A minibinder against a PTS EIIA domain

The surface this binder covers combines exposed phenylalanines on strands, loops offering backbone hydrogen bonds, and several acidic side chains. It belongs to a PTS EIIA type-1 domain-containing protein from Bacillota, and the binder is a helical miniprotein of 78 residues. All structures and binding effects here are computed predictions and may be mistaken.

Target sequence: MPAEKTFFNSPFTGELHPITEVPDEAFASKVTGDGFFVYPTDHIVYAPADGSVTFVFDTRHAIGMITDSGTEYLLHIGIDTVKLNGNGFRVLVRDGQKVKKGDTLMEFDSTLIKQHAPSDACLCIFTSLQNGQEIHLATSGIVNAMDPAVWF

Starting binder sequence: SEVLRRLKEAIRAFFEETVGLELSEENLARGAEVIARVDDVPAFLRRFQPGPLNPRGERLQEEIKELKREVVAERARQ

Co-folded model of the target and the binder:
Amino acid sequence: MPAEKTFFNSPFTGELHPITEVPDEAFASKVTGDGFFVYPTDHIVYAPADGSVTFVFDTRHAIGMITDSGTEYLLHIGIDTVKLNGNGFRVLVRDGQKVKKGDTLMEFDSTLIKQHAPSDACLCIFTSLQNGQEIHLATSGIVNAMDPAVWF
Amino acid sequence: SEVLRRLKEAIRAFFEETVGLELSEENLARGAEVIARVDDVPAFLRRFQPGPLNPRGERLQEEIKELKREVVAERARQ
Repeated sequence: MPAEKTFFNSPFTGELHPITEVPDEAFASKVTGDGFFVYPTDHIVYAPADGSVTFVFDTRHAIGMITDSGTEYLLHIGIDTVKLNGNGFRVLVRDGQKVKKGDTLMEFDSTLIKQHAPSDACLCIFTSLQNGQEIHLATSGIVNAMDPAVWF
Repeated sequence: SEVLRRLKEAIRAFFEETVGLELSEENLARGAEVIARVDDVPAFLRRFQPGPLNPRGERLQEEIKELKREVVAERARQ
């Protein structure tokens, strides 16, 4: 019998792309894993599944997460946004916090990021996929937060 | 190459101990090649750091920097 697909929802609203198209060599070459990114049309990041926060970056541009089913992923807002040193980011969760699907994780200042960073791409990177697992986009074009973004 | 192997091990240790992420062998190899091309290794690694490095993380960062230099030098001698 064929293996069932596992769908993963988008934390972001905007234009959906495979990670290989992101304008950053390290992320596009999958150094930390396969994934997707969204050019955002909204400024809110939602929990795409029930799970927990594993860590919040001191510079507040990124959050490590794990789902209740064990999928580890990294949410990284913008490119080179570590250099903003927290300016433009408001994280509403903390290390170890349990979350439910649809909870707001953070807000970001789209204007500030566009003014001071090379890209506002919002990345979701799967950091614990097994060798040979590939990410497939579930749709093309615009994705709304909480809608399926990829399957694997 | 022994130098490349050591670079990969240092990168693995850095990500595992500082970021809490295990890298597959494939991603580790990709990461080593990217790091071999960057000018400023500490700035590159800071992109993935949740917070300030402790002394162990600082030693790993310095080790990655030194091993990257050695890989580049080794390749230049081919």

At the outset, the binder's Phe48 rests against target Phe27 and Thr32, and its Phe15 also meets Thr32. Binder Arg37 and Arg47 form salt bridges with target Glu25 and Asp24, respectively. From the binder's loops, Leu21 reaches target Thr127 and Pro50 lies against target Phe55 and Phe57.

The double mutation V34W/G51N is predicted to weaken affinity greatly. Binder Val34, in the second helix, sits against target Ala26, while loop residue Gly51 only grazes target Asp58. The variant cannot be placed reliably on the target. Both replacements add bulk and might crowd the interface, but their effects cannot be separated.

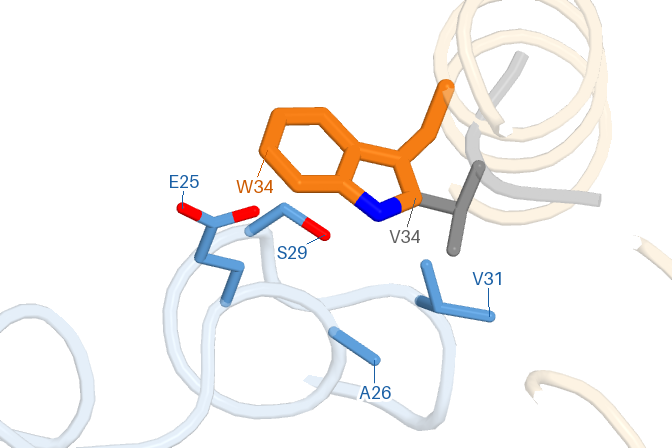
V34W near target Glu25, Ala26 and Ser29, with the old side chain gray, the new one orange and target residues blue. Throughout, dashed lines are the polar contacts of just the one model drawn; the discussion ignores those that don't recur across predictions.

For P50V, the modelled consequence is that binding holds about level. Valine keeps proline's contacts with target Phe55 and Phe57 and its backbone hydrogen bond to Asp58, suggesting that another small hydrophobic residue can do the same job. The starting design remains the best so far.

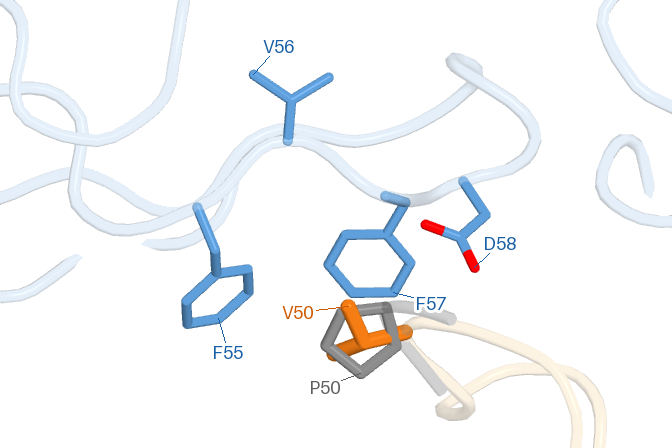
P50V beside target Phe55, Phe57 and Asp58.

In complex with the target, the R46V/Q49F variant has much lower predicted affinity. Binder Arg46, in the third helix, lies against target Val82, and loop residue Gln49 brushes target Phe57. Making both hydrophobic yields no dependable binding geometry, so the contacts cannot tell which mutation is responsible.

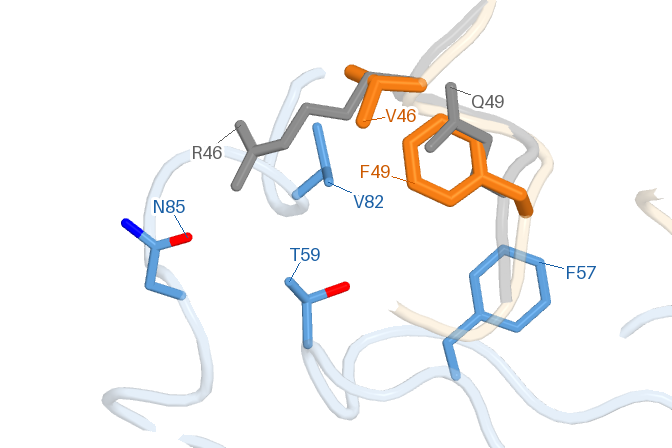
R46V/Q49F laid onto the earlier design's pose, with target Phe57, Thr59, Val82 and Asn85.

The thing to know about L21S is that it greatly strengthens the modelled interaction. The binder loop exchanges leucine's contact with target Thr127 for a serine that touches Thr32 and hydrogen bonds to its backbone. Binder Glu22 gains a backbone hydrogen bond to target Thr127 and a contact with Ser128, and binder Val19 reaches target Phe55, although binder Asn27 leaves target Val31. The small polar side chain plausibly lets the loop settle closer. This becomes the best design so far.

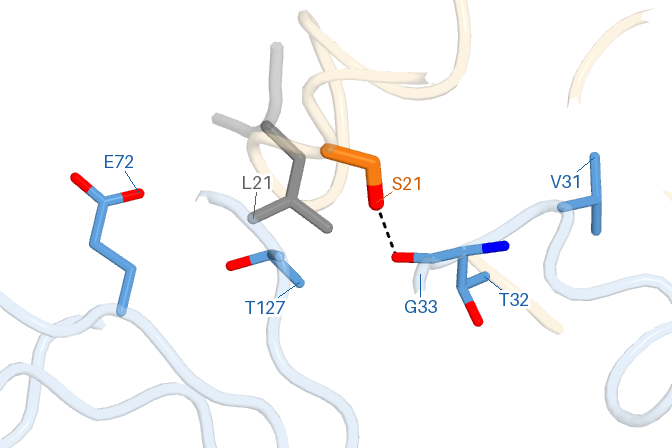
L21S among target Val31, Thr32, Gly33 and Thr127.

Added to that design, R30L/Q49V is expected to weaken affinity sharply. Binder Arg30, in the second helix, touches target Ser29 near the like charge of Lys30, while binder Gln49 hardly meets target Phe57. Leucine would remove that repulsion, yet the pair leaves no convincing complex from which to read a cause.

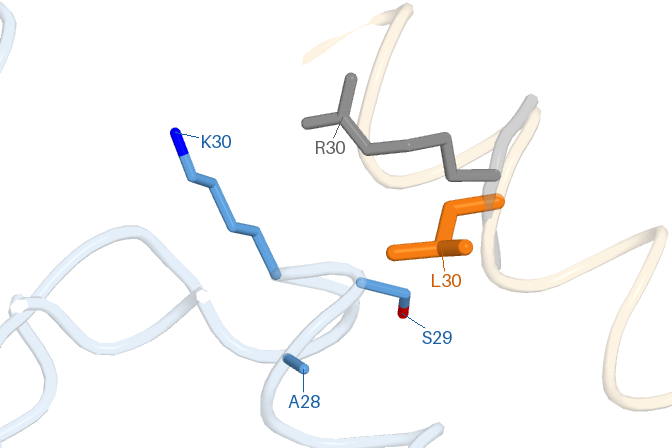
R30L laid onto the earlier design's pose, with target Ala28, Ser29 and Lys30.

With N27R/P50S, the computed consequence is much poorer binding. Beforehand, Asn27 in the binder's second helix contacts target Lys30, and binder Pro50 covers target Phe55 and Phe57. Afterwards the binder has no well-defined position, and either the longer charged side chain or the loss of proline could be the reason.

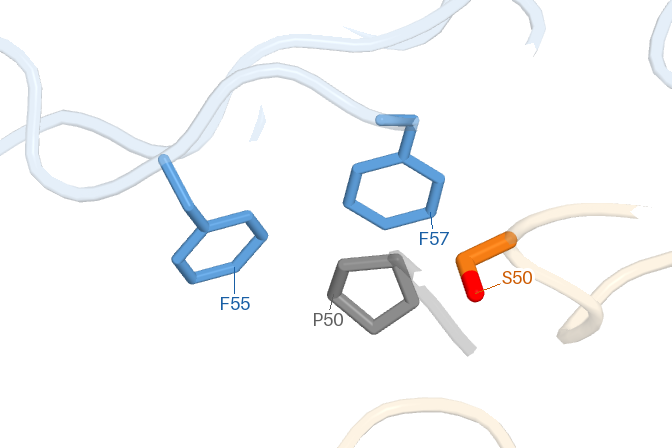
P50S beside target Phe55 and Phe57.

For the bound design, S21L/N27R is predicted to be an affinity-reducing change. The restored leucine touches target Thr32 and Thr127 but cannot make serine's side-chain hydrogen bond, and the arginine meets target Val31 where asparagine met Lys30. Binder Arg46 gains target Val82, but binder Phe15 loses target Val31 and Thr32, and binder Val19 loses target Phe55. The Ser21 design is retained.

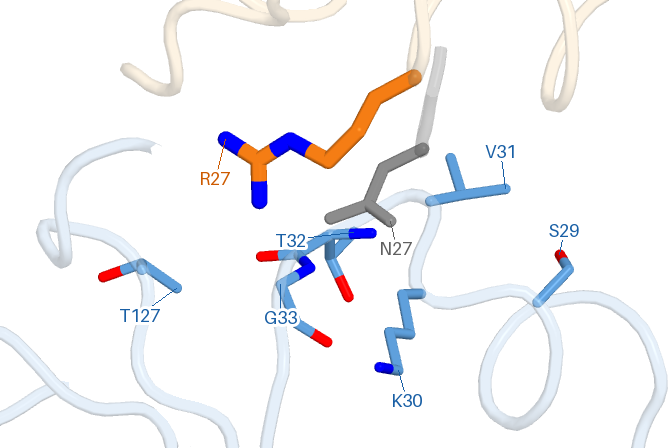
N27R near target Lys30, Val31, Thr32 and Thr127.

The main point about V19P/S21I is that it severely weakens the predicted interaction. Val19, in the binder's first helix, lies on target Phe55 and Phe57, while binder Ser21 bonds to the backbone of target Thr32. Proline may distort the helix and isoleucine lacks a hydroxyl, but without a trustworthy complex both explanations remain conjecture.

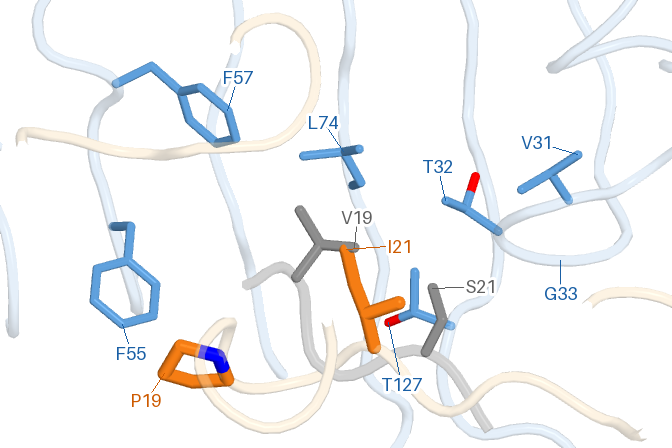
V19P/S21I with target Thr32, Phe55, Phe57 and Thr127.

Taken alone, N27R lowers computed affinity by a large margin. The arginine contacts target Val31 and Gly33 in place of Lys30, and binder Arg46 picks up target Val82. However, binder Ser21 loses both its hydrogen bond and its packing with target Thr32, and binder Phe15 leaves target Val31. In this setting, arginine seems to compete with Ser21 for the same target loop.

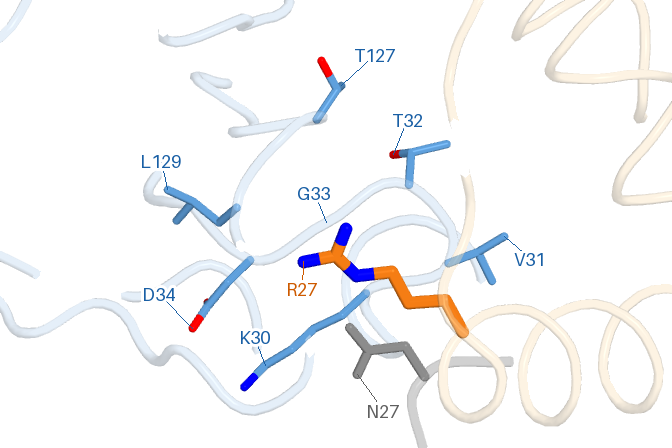
N27R beside target Lys30, Val31, Thr32 and Gly33.

For N27R/E66R, the predicted result is that binding worsens greatly. Position 66, in the binder's fourth helix, makes no lasting target contact with either charge. Binder Arg27 again meets target Val31, and the same Ser21 and Phe15 contacts disappear. New contacts from binder Arg46 to target Val82 and Asn85 evidently do not compensate.

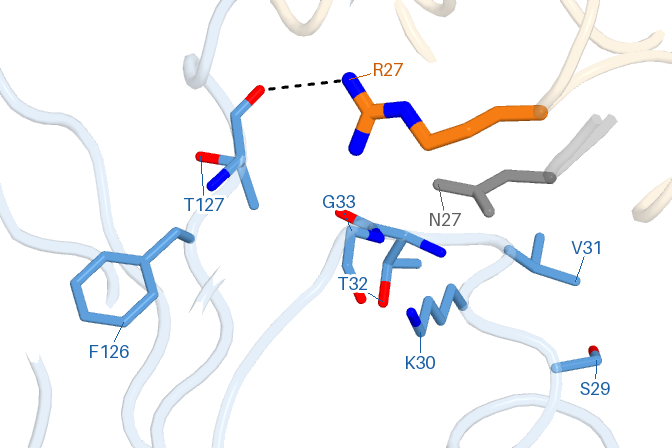
N27R with target Val31, Thr32, Phe126 and Thr127.

In the modelled complex, P50S by itself is a strongly affinity-reducing change. It removes the proline ring that lies against target Phe55 and Phe57, and no reliable placement remains. With serine at binder position 21, the design appears to depend on hydrophobic packing at position 50.

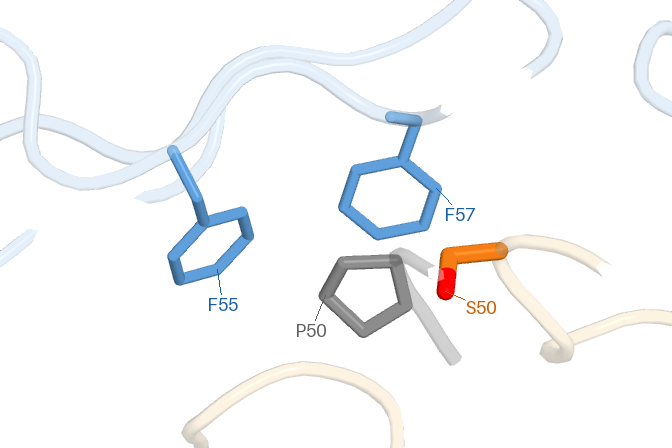
P50S next to target Phe55 and Phe57.

The thing to know about S21L/P50S is that it strengthens the predicted interaction. The binder shifts on the target. Its Ser50 gives up target Phe55, keeps Phe57 and the backbone bond to Asp58, and adds hydrogen bonds from its own backbone to Thr59. Binder Leu21 rests on target Thr32 and Thr127, binder Arg46 forms a salt bridge with target Asp80, and binder Arg30 bonds to the backbone of target Lys30. The Val19 and Glu22 contacts that came with Ser21 are lost.

This is now the best design so far, and it differs from the start only by P50S. The same serine is thus favored alongside Leu21 and disfavored alongside Ser21, perhaps because the two serines suit different seatings of the binder.

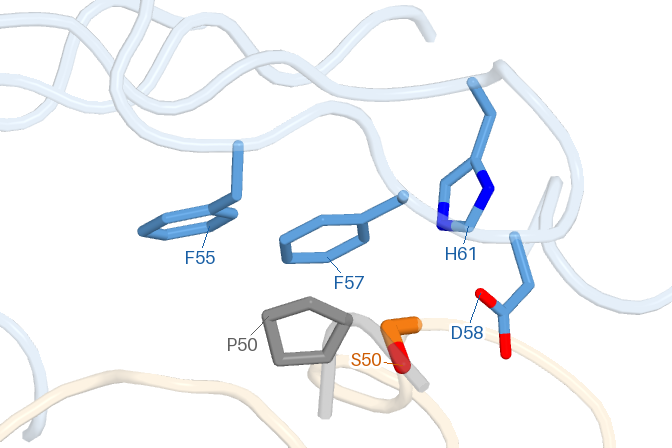
P50S among target Phe55, Phe57, Asp58 and His61.

On this new background, L21D/R46H is expected to weaken affinity greatly. Aspartate puts a charge where leucine lay against target Thr32 and Thr127. Histidine, shorter and mostly neutral, replaces an arginine that paired with target Asp80 and touched Val82 and Lys83. Either loss could explain why no clear binding geometry emerges.

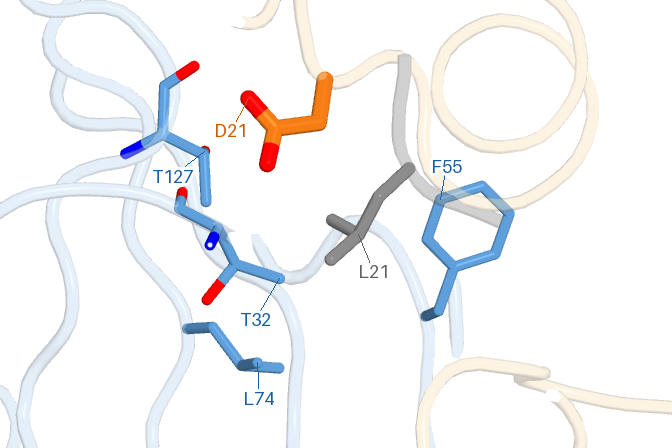
L21D near target Thr32, Phe55, Leu74 and Thr127.

With T18R/N27R, the computed consequence is that binding improves. Position 18, in the binder's first helix, has no persistent target contact before or after. Where Asn27 simply touched target Val31, Arg27 lies along Val31, Thr32 and Thr127 and hydrogen bonds to the backbones of Thr32, Phe126, Thr127 and Leu129. Neighboring binder Glu26 gains packing against target Asn131.

Arginine's guanidinium group is well suited to bridging backbone carbonyls, and the shifted pose may allow a fit that the earlier Arg27 designs lacked. That reading is an inference, since T18R is never tested separately. Both mutations are carried forward.

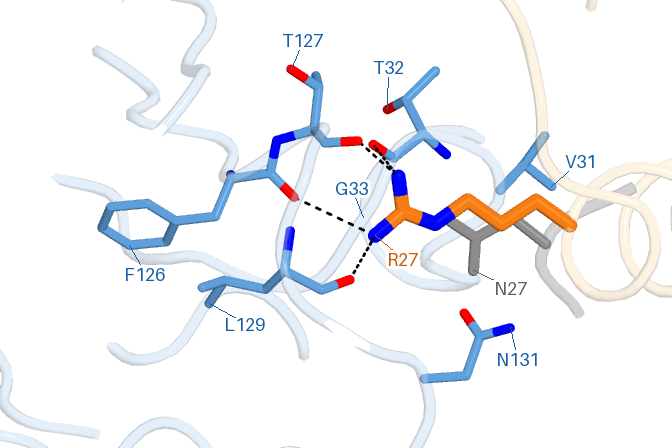
N27R among target Val31, Thr32, Phe126, Thr127 and Leu129.

For the binder on its target, S50D brings a large drop in predicted affinity. Aspartate still touches target Phe57 and bonds to the backbone of Asp58, but serine's backbone-to-backbone bonds with Asp58 and Thr59 vanish, as does the bond from binder Gln49 to target His61. Repulsion from the nearby Asp58 carboxylate probably unsettles the loop.

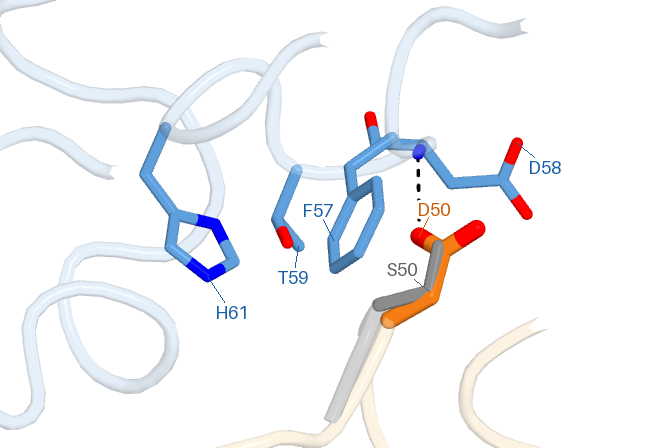
S50D beside target Phe57, Asp58, Thr59 and His61.

The main point about E26M/R30M is that it greatly weakens the modelled interaction. In the binder's second helix, Glu26 hydrogen bonds to target Asn131 and Arg30 lies against target Lys30 and Val31. Methionines offer length without the charged ends, which may matter here, though the complex is too uncertain to show how.

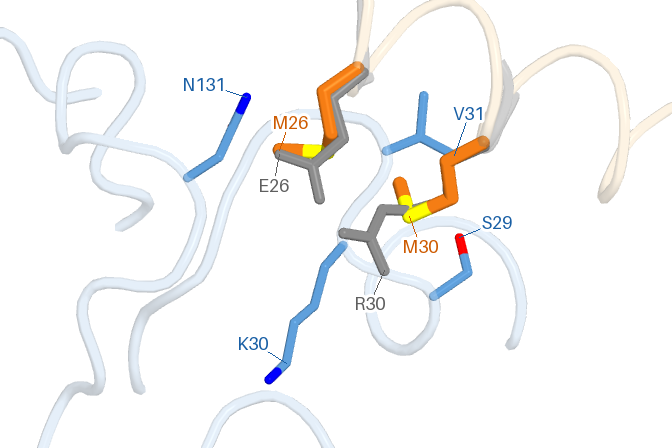
E26M/R30M laid onto the earlier design's pose, with target Ser29, Lys30, Val31 and Asn131.

The mutation S50T is predicted to weaken affinity sharply. Threonine keeps the backbone bonds to target Asp58 and Thr59 and even adds packing on Phe55, with further contacts gained elsewhere. Serine's side-chain bond to the Asp58 backbone is lost, along with the bond from binder Gln49 to target His61. The extra methyl group may alter the loop's geometry, but the contacts do not fully explain so large a loss.

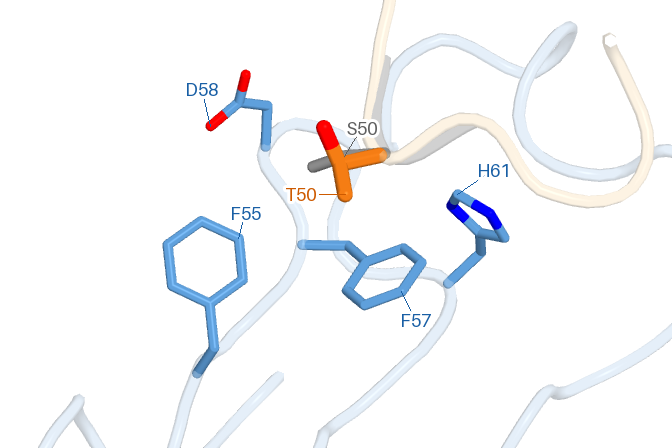
S50T beside target Phe55, Phe57, Asp58 and His61.

For V19G/R46H, the expected result is far poorer binding. Binder Val19 now only skims target Phe55 and Phe57, though glycine could loosen its helix, and histidine is unlikely to preserve Arg46's salt bridge to target Asp80. As with the other R46H design, no credible placement is found, but neither design isolates that mutation.

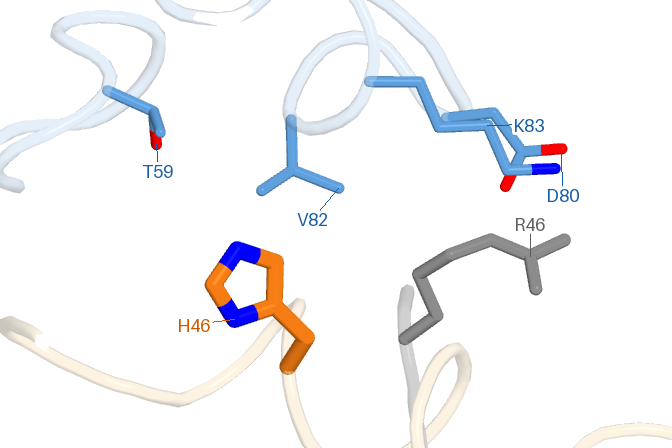
R46H near target Thr59, Asp80, Val82 and Lys83.

The best design overall is T18R/N27R/P50S relative to the start. It is predicted to bind far better than the starting binder, and its interface is modelled with confidence.

Final binder sequence: SEVLRRLKEAIRAFFEERVGLELSEERLARGAEVIARVDDVPAFLRRFQSGPLNPRGERLQEEIKELKREVVAERARQ

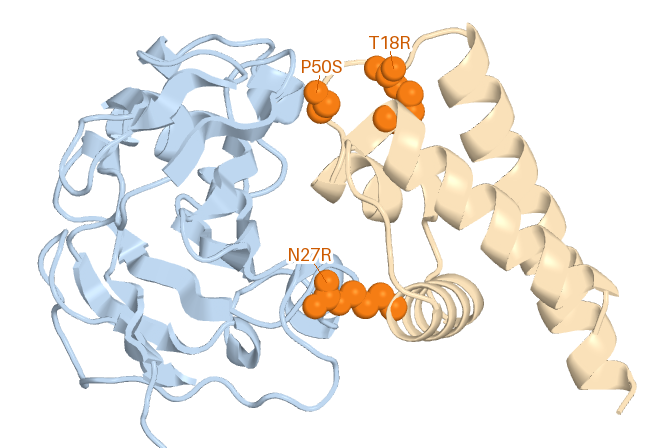
The whole final complex, with the target pale blue, the binder pale orange and side chains that differ from the start as orange spheres.

The predictions favor a binder that combines hydrophobic packing with hydrogen bonds to the target's backbone. Binder Phe15, Phe44 and Phe48 cover the target patch formed by Ala26, Phe27 and Thr32, while binder Arg47 pairs with target Asp24 and Asp80, although none of these positions is varied. Binder Arg46 also pairs with Asp80. Three further positions are best chosen together: leucine at 21 against target Thr32 and Thr127, a small neutral serine at 50 beside target Asp58 and Thr59, and, with those in place, arginine at 27 reaching the target backbone at Thr32 and around Thr127.

The predictions disfavor aspartate or threonine in place of that Ser50, and Ser21 combined with either Arg27 or Ser50, even though Ser21 helps on its own. Designs that replace binder Val19, Arg30, Val34, Arg46, Gln49 or Gly51 also fare badly, but only as double mutations, so the case for keeping each is less direct.